Researcher: The target is an ABC transporter substrate-binding protein from Paenibacillus.

Target sequence: MTKFGEMLGQEDAAKKAIDKFTATFTQAKDQLKGVEGTVAYAQVREKTMWLQGTKYAGHYYEPLGLKPPEQANGDGAELSLEGITKINPDYIFLGYFNYTDKSLPALADEWEKTDVWKSLKAVKANHVYKINGAVAFGYGPISRTYGVNAIVSALKK

Starting minibinder: SKRDLRRLLARIVLEWIAATSRLLPLIQNSPDTKENARLTRRLAAVDKASHVAAEETIRRIQQ

The predicted pose of the binder on its target:
């Protein structure tokens, strides 16, 4: 009897926890009403930049009412400086995998020095946001709550 | 049984939340870059393993 009651209670707790994280996304969608244009999410590593596709980061698009650039549909792709200029998104989230140690190299830091980067619509509008990519691009509720909170904080200013 | 699988999924989800809830504040508050990197790798490993386990359990429920 105790084991049966524990199993039902644990199942209910899991449902409640999932509902809480679902509500976080619904609340964020409301807060982000009025945000227009495309949002790009990129992994930033030492020698690579990767555009997150809707297959892997779609939870930061439709559930939040945010639009992917056409190039982000599907799996995403390795991103070049030429590639980001063709995308020319309205908002850029740079998910650094060395976020807490700015002494480590990151390819976006080299891109930021170029006139090509400075010509981007998002750069001119100061819509480039640096976040912890190792957390934000995770799979779980806690990682994705970090990501949602970072997105709302950036875009709801 | 599907009831047993749903109970397993609930356990996976709750343990996933508990472990990552402990790790994230430590990562955000760590002054040591080596410790931060280690804790970040641990969070990523927990996150991936839990994701795989949850996805497999969901797949079995749906069969």
């Amino acid at each position: 009897m105790t084991k049966f009651g524990e199993m039902l209670g644990q199942e209910d707790a899991a449902k409640k926890a999932i509902d809480k994280f679902t509500a976080t996304f619904t609340q964020a969608k409301d807060q982000l009403k009025g945000v227009e244009g495309t949002v790009a999410y990129a992994q930033v590593r030492e020698k690579t930049m990767w555009l997150q596709g809707t297959k892997y980061a779609g939870h930061y698009y439709e559930p939040l009412g945010l639009k992917p650039p056409e190039q982000a549909n599907g799996d995403g792709a390795e991103l070049s400086l030429e590639g980001i200029t063709k995308i020319n998104p309205d908002y850029i989230f740079l998910g650094y995998f060395n976020y807490t140690d700015k002494s480590l190299p990151a390819l976006a830091d080299e891109w930021e020095k170029t006139d090509v980067w400075k010509s981007l619509k998002a750069v001119k509008a100061n819509h480039v946001y640096k976040i912890n990519g190792a957390v934000a691009f995770g799979y779980g509720p806690i990682s994705r709550t970090y990501g949602v909170n970072a997105i709302v904080s950036a875009l709801k200013k | 049984s599907k009831r047993d699988l749903r109970r397993l999924l609930a356990r996976i989800v709750l343990e996933w939340i508990a472990a990552t809830s402990r790790l994230l504040p430590l990562i955000q508050n760590s002054p040591d870059t080596k410790e931060n990197a280690r804790l970040t790798r641990r969070l990523a490993a927990v996150d991936k393993a839990s994701h795989v386990a949850a996805e497999e359990t969901i797949r079995r429920i749906q069969q």

Modeller: Every structure and outcome here reflects how a prediction model sees the interface, and none is a laboratory measurement.

Researcher: The first design is L14V+T20L+K48Y. In the binder's first helix, L14 lies against target Q10, A13 and A14, and T20 against target I142. K48, in the second helix, grazes target Y139. What happens?

Modeller: It is predicted to bind far worse than the starting design, which remains our template, the best design so far. The binder cannot be placed reliably, so there are no new contacts to interpret, and no single mutation can be blamed.

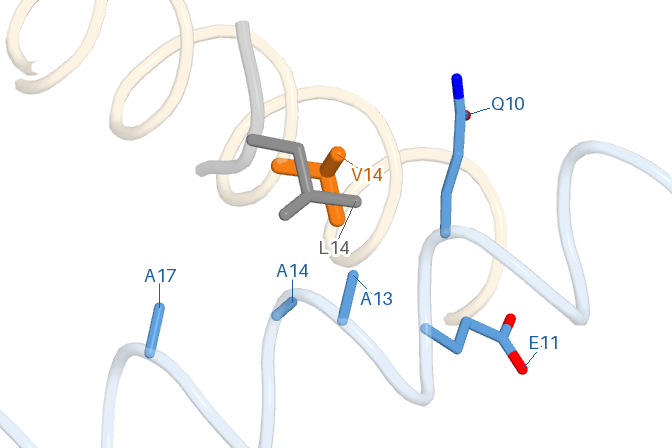
Binder mutation L14V near target Q10, A13 and A14, with the old side chain gray, the new one orange and target residues blue. Each close-up shows one of several predicted models, with close polar atoms joined by dashes; the text counts only contacts that most of the models share.

Researcher: What about R7A+R11G+L14F? Binder R7 touches target M7, R11 has no lasting partner, and L14 covers target Q10, A13 and A14.

Modeller: Predicted binding is far worse, again without a dependable placement. Glycine may weaken the first helix, alanine may fall short of target M7, or phenylalanine may crowd the target's helix. This design cannot separate those possibilities.

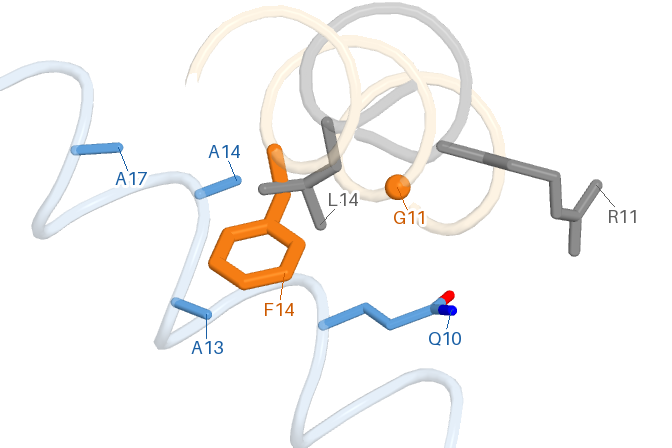
Binder mutations L14F+R11G, shown with target Q10, A13, A14 and A17.

Researcher: Binder V13, in the first helix, rests against target I18. How does V13L fare?

Modeller: It is predicted to bind worse than the template. Leucine still meets target I18, but binder D47, on the other helix, loses contact with target G138. The longer side chain may nudge the binder enough to disturb its fit against that target loop.

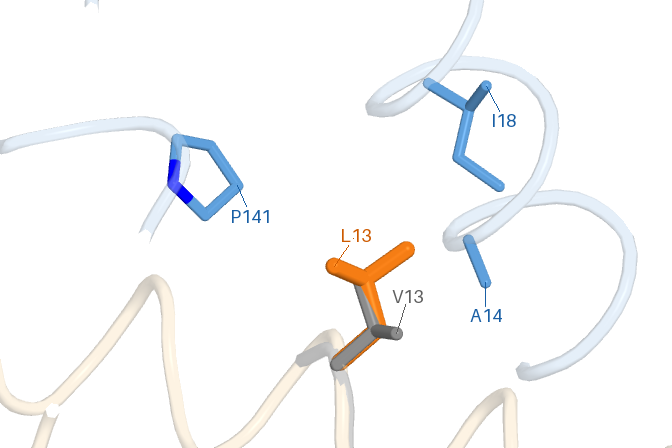
Binder mutation V13L among target A14, I18 and P141.

Researcher: K48R keeps the positive charge where the binder's lysine just brushes target Y139. Does it matter?

Modeller: Predicted binding is about the same, and the template keeps lysine. Arginine also only skims target Y139, which suggests that either long, charged side chain suits this peripheral site.

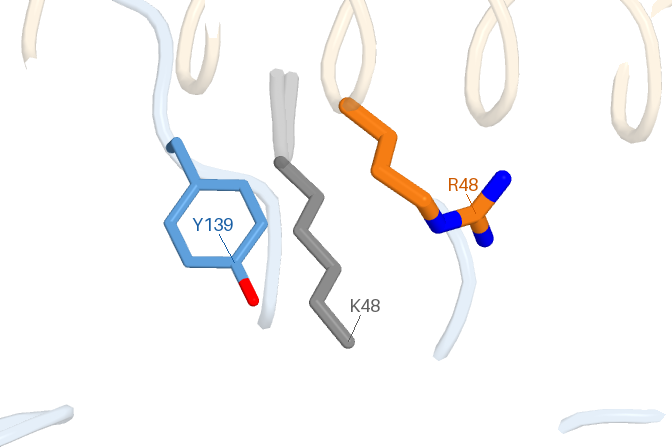
Binder mutation K48R beside target Y139.

Researcher: Next is R3W+L24Y+Q28R, all in the first helix. Binder L24 sits against target V135 and I142, while R3 and Q28 lightly touch target F4 and Y146, respectively.

Modeller: That design is predicted to bind far worse. The binder shifts, with Y24 hydrogen bonding to the backbone of target A134 and lying against target G138 and Y139. Binder R28 makes a backbone hydrogen bond to target R45, and W3 finds no consistent partner. Meanwhile, binder L14, W16 and T20 lose target A13, Y139 and I142, respectively. The new hydrogen bonds apparently do not repay the disrupted packing.

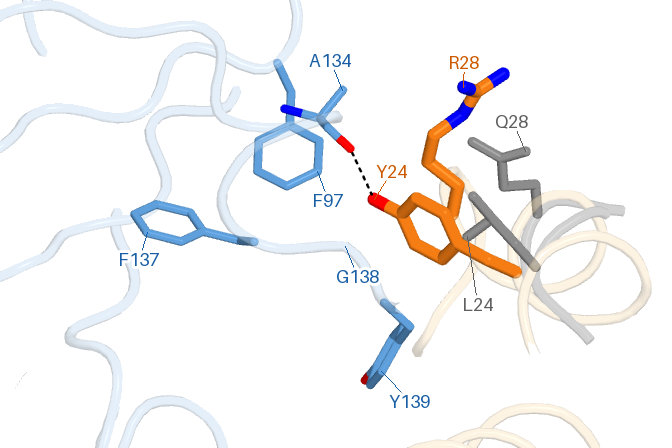
Binder mutations L24Y+Q28R with target A134, G138 and Y139, the old binder overlaid on the new pose.

Researcher: And L14Y alone, replacing the leucine that meets target Q10, A13 and A14?

Modeller: The prediction is far worse binding, with no trustworthy arrangement of the complex. Those small alanines probably let the target helix approach closely, leaving too little room for an aromatic ring. That would also fit the design containing L14F.

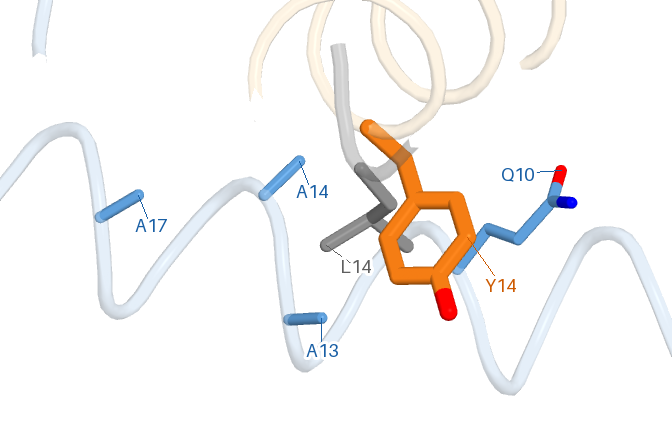
Binder mutation L14Y facing target Q10, A13, A14 and A17.

Researcher: Consider A10H+W16Y+T33R. Binder A10 contacts target E11, W16 lies across target Y139, G140 and P141, and T33, in the binder's connecting loop, meets target D101.

Modeller: Together they are predicted to bind far worse, and the binder's position is uncertain. Tyrosine may cover the target less fully than tryptophan, or histidine may be too large for alanine's place. Arginine near an aspartate sounds attractive, but nothing here establishes a salt bridge.

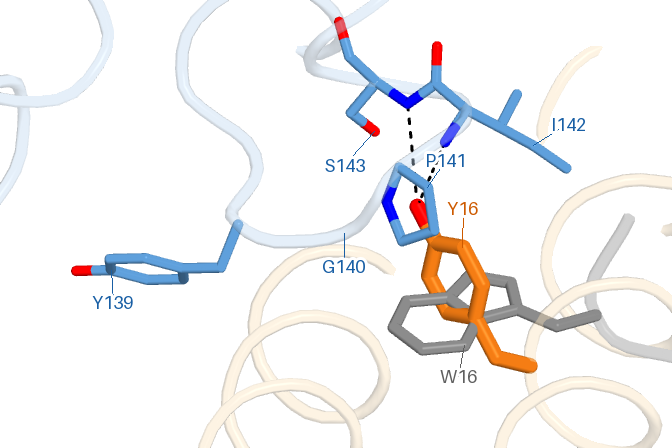
Binder mutation W16Y alongside target Y139, G140 and P141.

Researcher: In the second helix, binder H51 leans on target Y139. What does H51K do?

Modeller: It makes predicted binding far worse. Lysine still reaches target Y139, but binder D47 loses its contact with target G138 and its hydrogen bonds to the backbone of target Y139 and G140. The histidine ring, a helical turn from D47, may steady that arrangement in a way flexible lysine cannot.

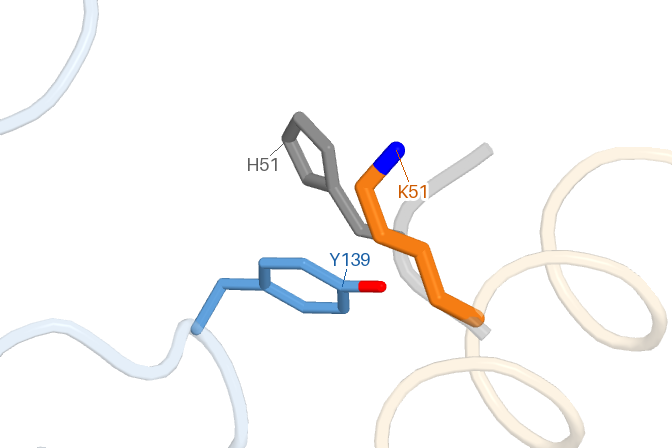
Binder mutation H51K next to target Y139.

Researcher: D47S changes that aspartate itself, which touches target G138 and Y139 and hydrogen bonds to the backbone of target Y139 and G140. What follows?

Modeller: This design is predicted to bind far worse, and no reliable complex emerges. A carboxylate is well suited to accepting hydrogen bonds from consecutive backbone amides. Serine is shorter and uncharged, so it probably cannot anchor the loop that way.

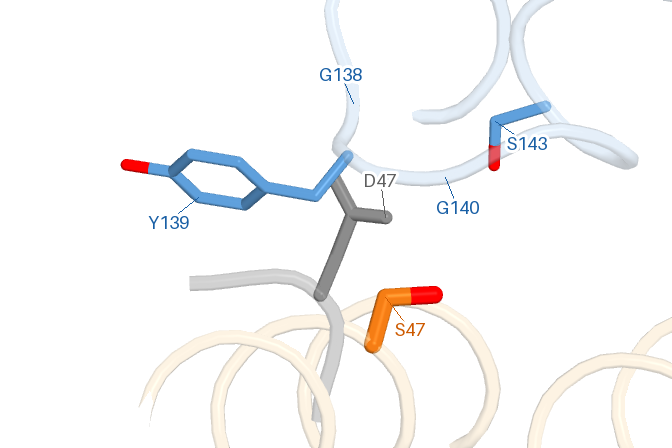
Binder mutation D47S by target G138, Y139 and G140.

Researcher: How about R3Q+R7M+A10D? Early in the first helix, binder R3 grazes target F4, R7 meets target M7, and A10 meets target E11.

Modeller: Binding is expected to be far worse. Binder Q3 has no regular contact, the new methionine only brushes target E11, and D10 lies against target A14 instead. Repulsion between the aspartate and target E11 is plausible, especially with both arginines removed, but their effects are not isolated.

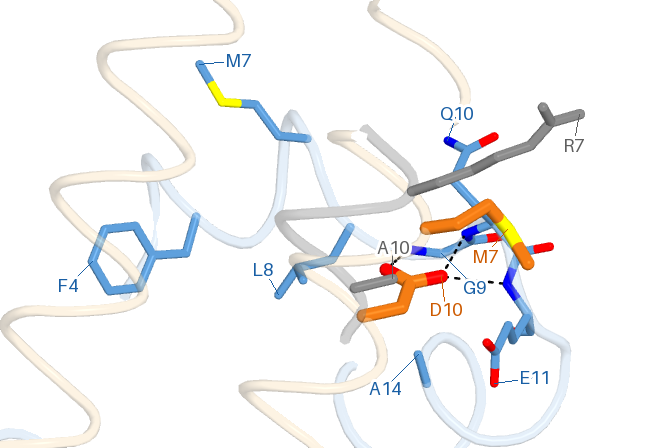
Binder mutations A10D+R7M, shown with target F4, M7, E11 and A14.

Researcher: Binder I17, midway along the first helix, contacts target F21, P141 and I142. I17V removes one carbon. What is the result?

Modeller: It is predicted to bind far worse. Valine makes only glancing contact with target A17, P141 and I142 and no longer reaches target F21. Binder D47 also loses target G138. This hydrophobic patch seems to need isoleucine's full reach.

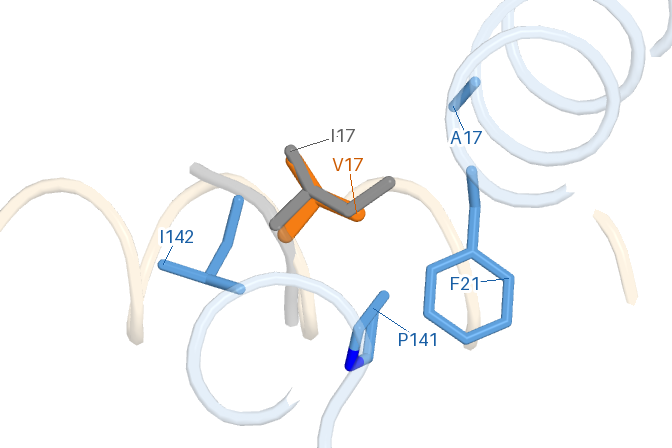
Binder mutation I17V amid target A17, F21, P141 and I142.

Researcher: Now A10R+L24I+I27E. Binder A10 touches target E11, L24 touches target V135 and I142, and I27 just reaches target N132.

Modeller: Far worse binding is predicted, with a placement too uncertain for contacts to explain it. Arginine adds bulk, isoleucine moves the branch closer to the backbone, and glutamate makes a nonpolar site charged. Any of these could contribute.

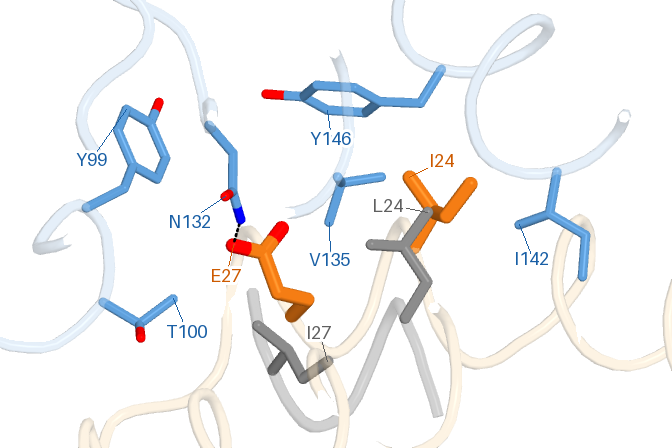
Binder mutations L24I+I27E near target N132, V135 and I142.

Researcher: What of R11K, at a first-helix position with no persistent target contact?

Modeller: Predicted binding is essentially unchanged, so the starting design is still the template. Lysine likewise finds no regular partner, and keeping the charge probably leaves the interface undisturbed.

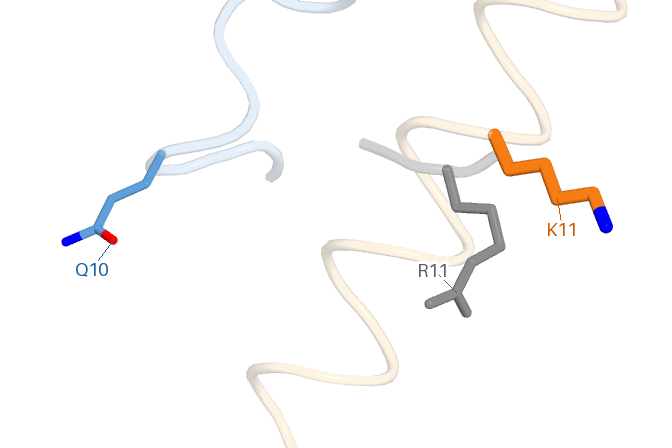
Binder mutation R11K, shown with target Q10.

Researcher: Take V13L+T20M+A44M. Binder V13 meets target I18 and T20 meets target I142, while A44, in the second helix, has no stable contact.

Modeller: This combination is predicted to bind better and becomes the template. Binder L13 and M20 keep the same partners, and M44 now reaches target F97 and A134. Methionine's long, flexible side chain may add hydrophobic contact where alanine falls short. Since V13L alone is unfavorable, one or both methionines probably help, but neither is examined separately.

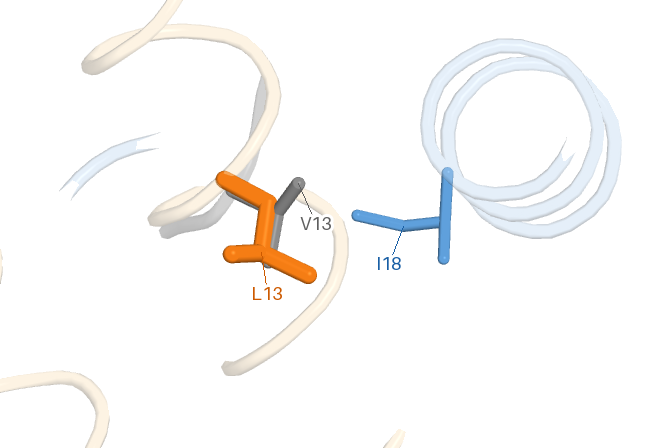
Binder mutation V13L against target I18.

Researcher: On that template, binder L43 in the second helix rests on target V135. How does L43Y compare?

Modeller: Predicted binding is better, so L43Y joins V13L+T20M+A44M in the template. Tyrosine retains the contact with target V135 and adds a hydrogen bond to target S143. Its ring likely takes over leucine's nonpolar role while its hydroxyl serves the polar neighbor.

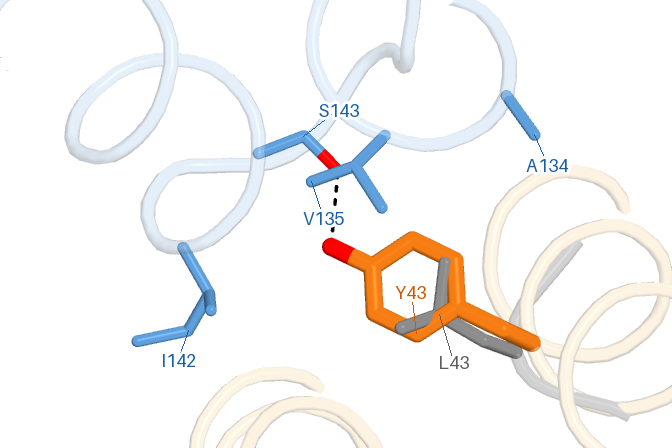
Binder mutation L43Y beside target V135 and S143.

Researcher: What does L14V do by itself on this template, where binder L14 still touches target Q10, A13 and A14?

Modeller: It is predicted to bind about as well, and the template keeps leucine. Valine holds on to target A13 and A14 but not Q10, so that contact seems dispensable. This hints that the first design suffers from its other mutations, although the templates differ.

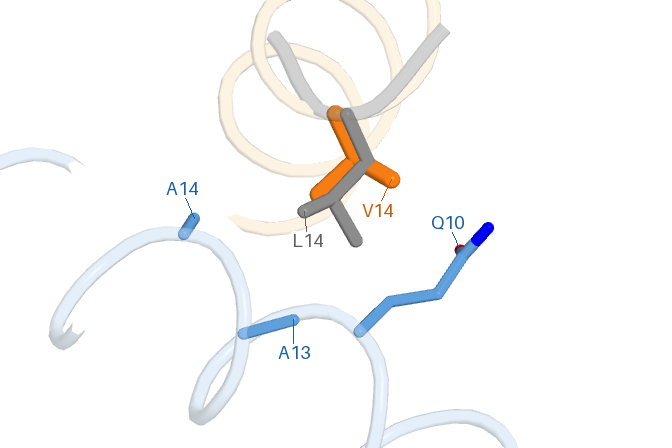
Binder mutation L14V opposite target Q10, A13 and A14.

Researcher: And I17T+T40I+Y43W? Binder I17 contacts target F21, P141 and I142. In the second helix, T40 skims target A134, and Y43 touches target V135 and hydrogen bonds to target S143.

Modeller: That is predicted to bind far worse than the template. Binder T17 keeps only target I142, while I40 settles against target A134. Binder W43 touches target V135 and S143, but its hydrogen bond goes to the backbone of target A134. Given I17V, a smaller, polar residue at position 17 is a likely cause, though the other mutations may contribute.

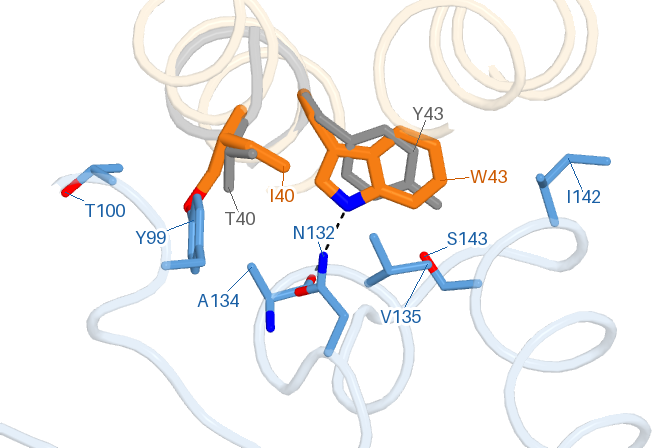
Binder mutations Y43W+T40I with target A134, V135 and S143.

Researcher: Which design comes out best overall?

Modeller: The one carrying V13L+T20M+L43Y+A44M. It is predicted to bind far better than the start, with a confidently modelled interface.

Final sequence: SKRDLRRLLARILLEWIAAMSRLLPLIQNSPDTKENARLTRRYMAVDKASHVAAEETIRRIQQ

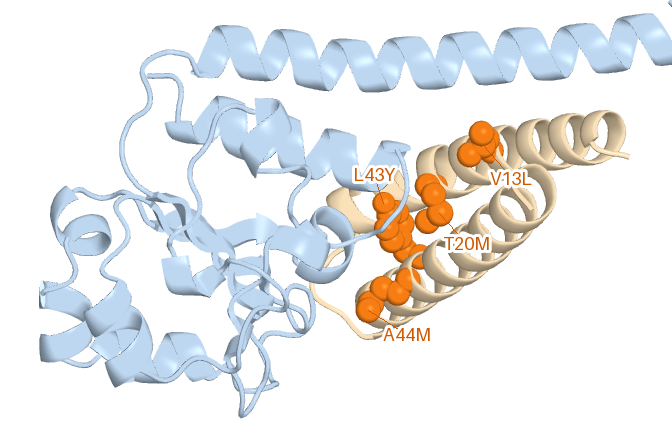
The whole final complex, with the target pale blue, the binder pale orange and side chains that differ from the start as orange spheres.

Researcher: What does this target want from a binder?

Modeller: The predictions favor a closely fitted hydrophobic face on the first helix. Binder I17 reaches target F21, P141 and I142, flanked by W16 over target Y139 and G140, M20 on target I142, and L24 on target V135 and I142. Leucine or valine suits binder position 14, facing target A13 and A14. Binder L13 meets target I18, but is favored only in the company of the methionines.

On the second helix, they favor aspartate at 47 to hydrogen bond with the backbone of target Y139 and G140, with histidine at 51 beside it. Tyrosine at 43 links target V135 and S143, and methionine at 44, as part of a combination, extends the interface to target F97 and A134.

They disfavor shortening binder I17, putting an aromatic ring at 14, and the mutations D47S and H51K. Replacing binder A10 with larger polar or charged residues, or altering R7, W16 or L24, also looks risky, though that evidence comes only from combined mutations. Overall, predicted binding improves when new contacts are added while the hydrophobic face and the hydrogen bonds to the target loop stay in place.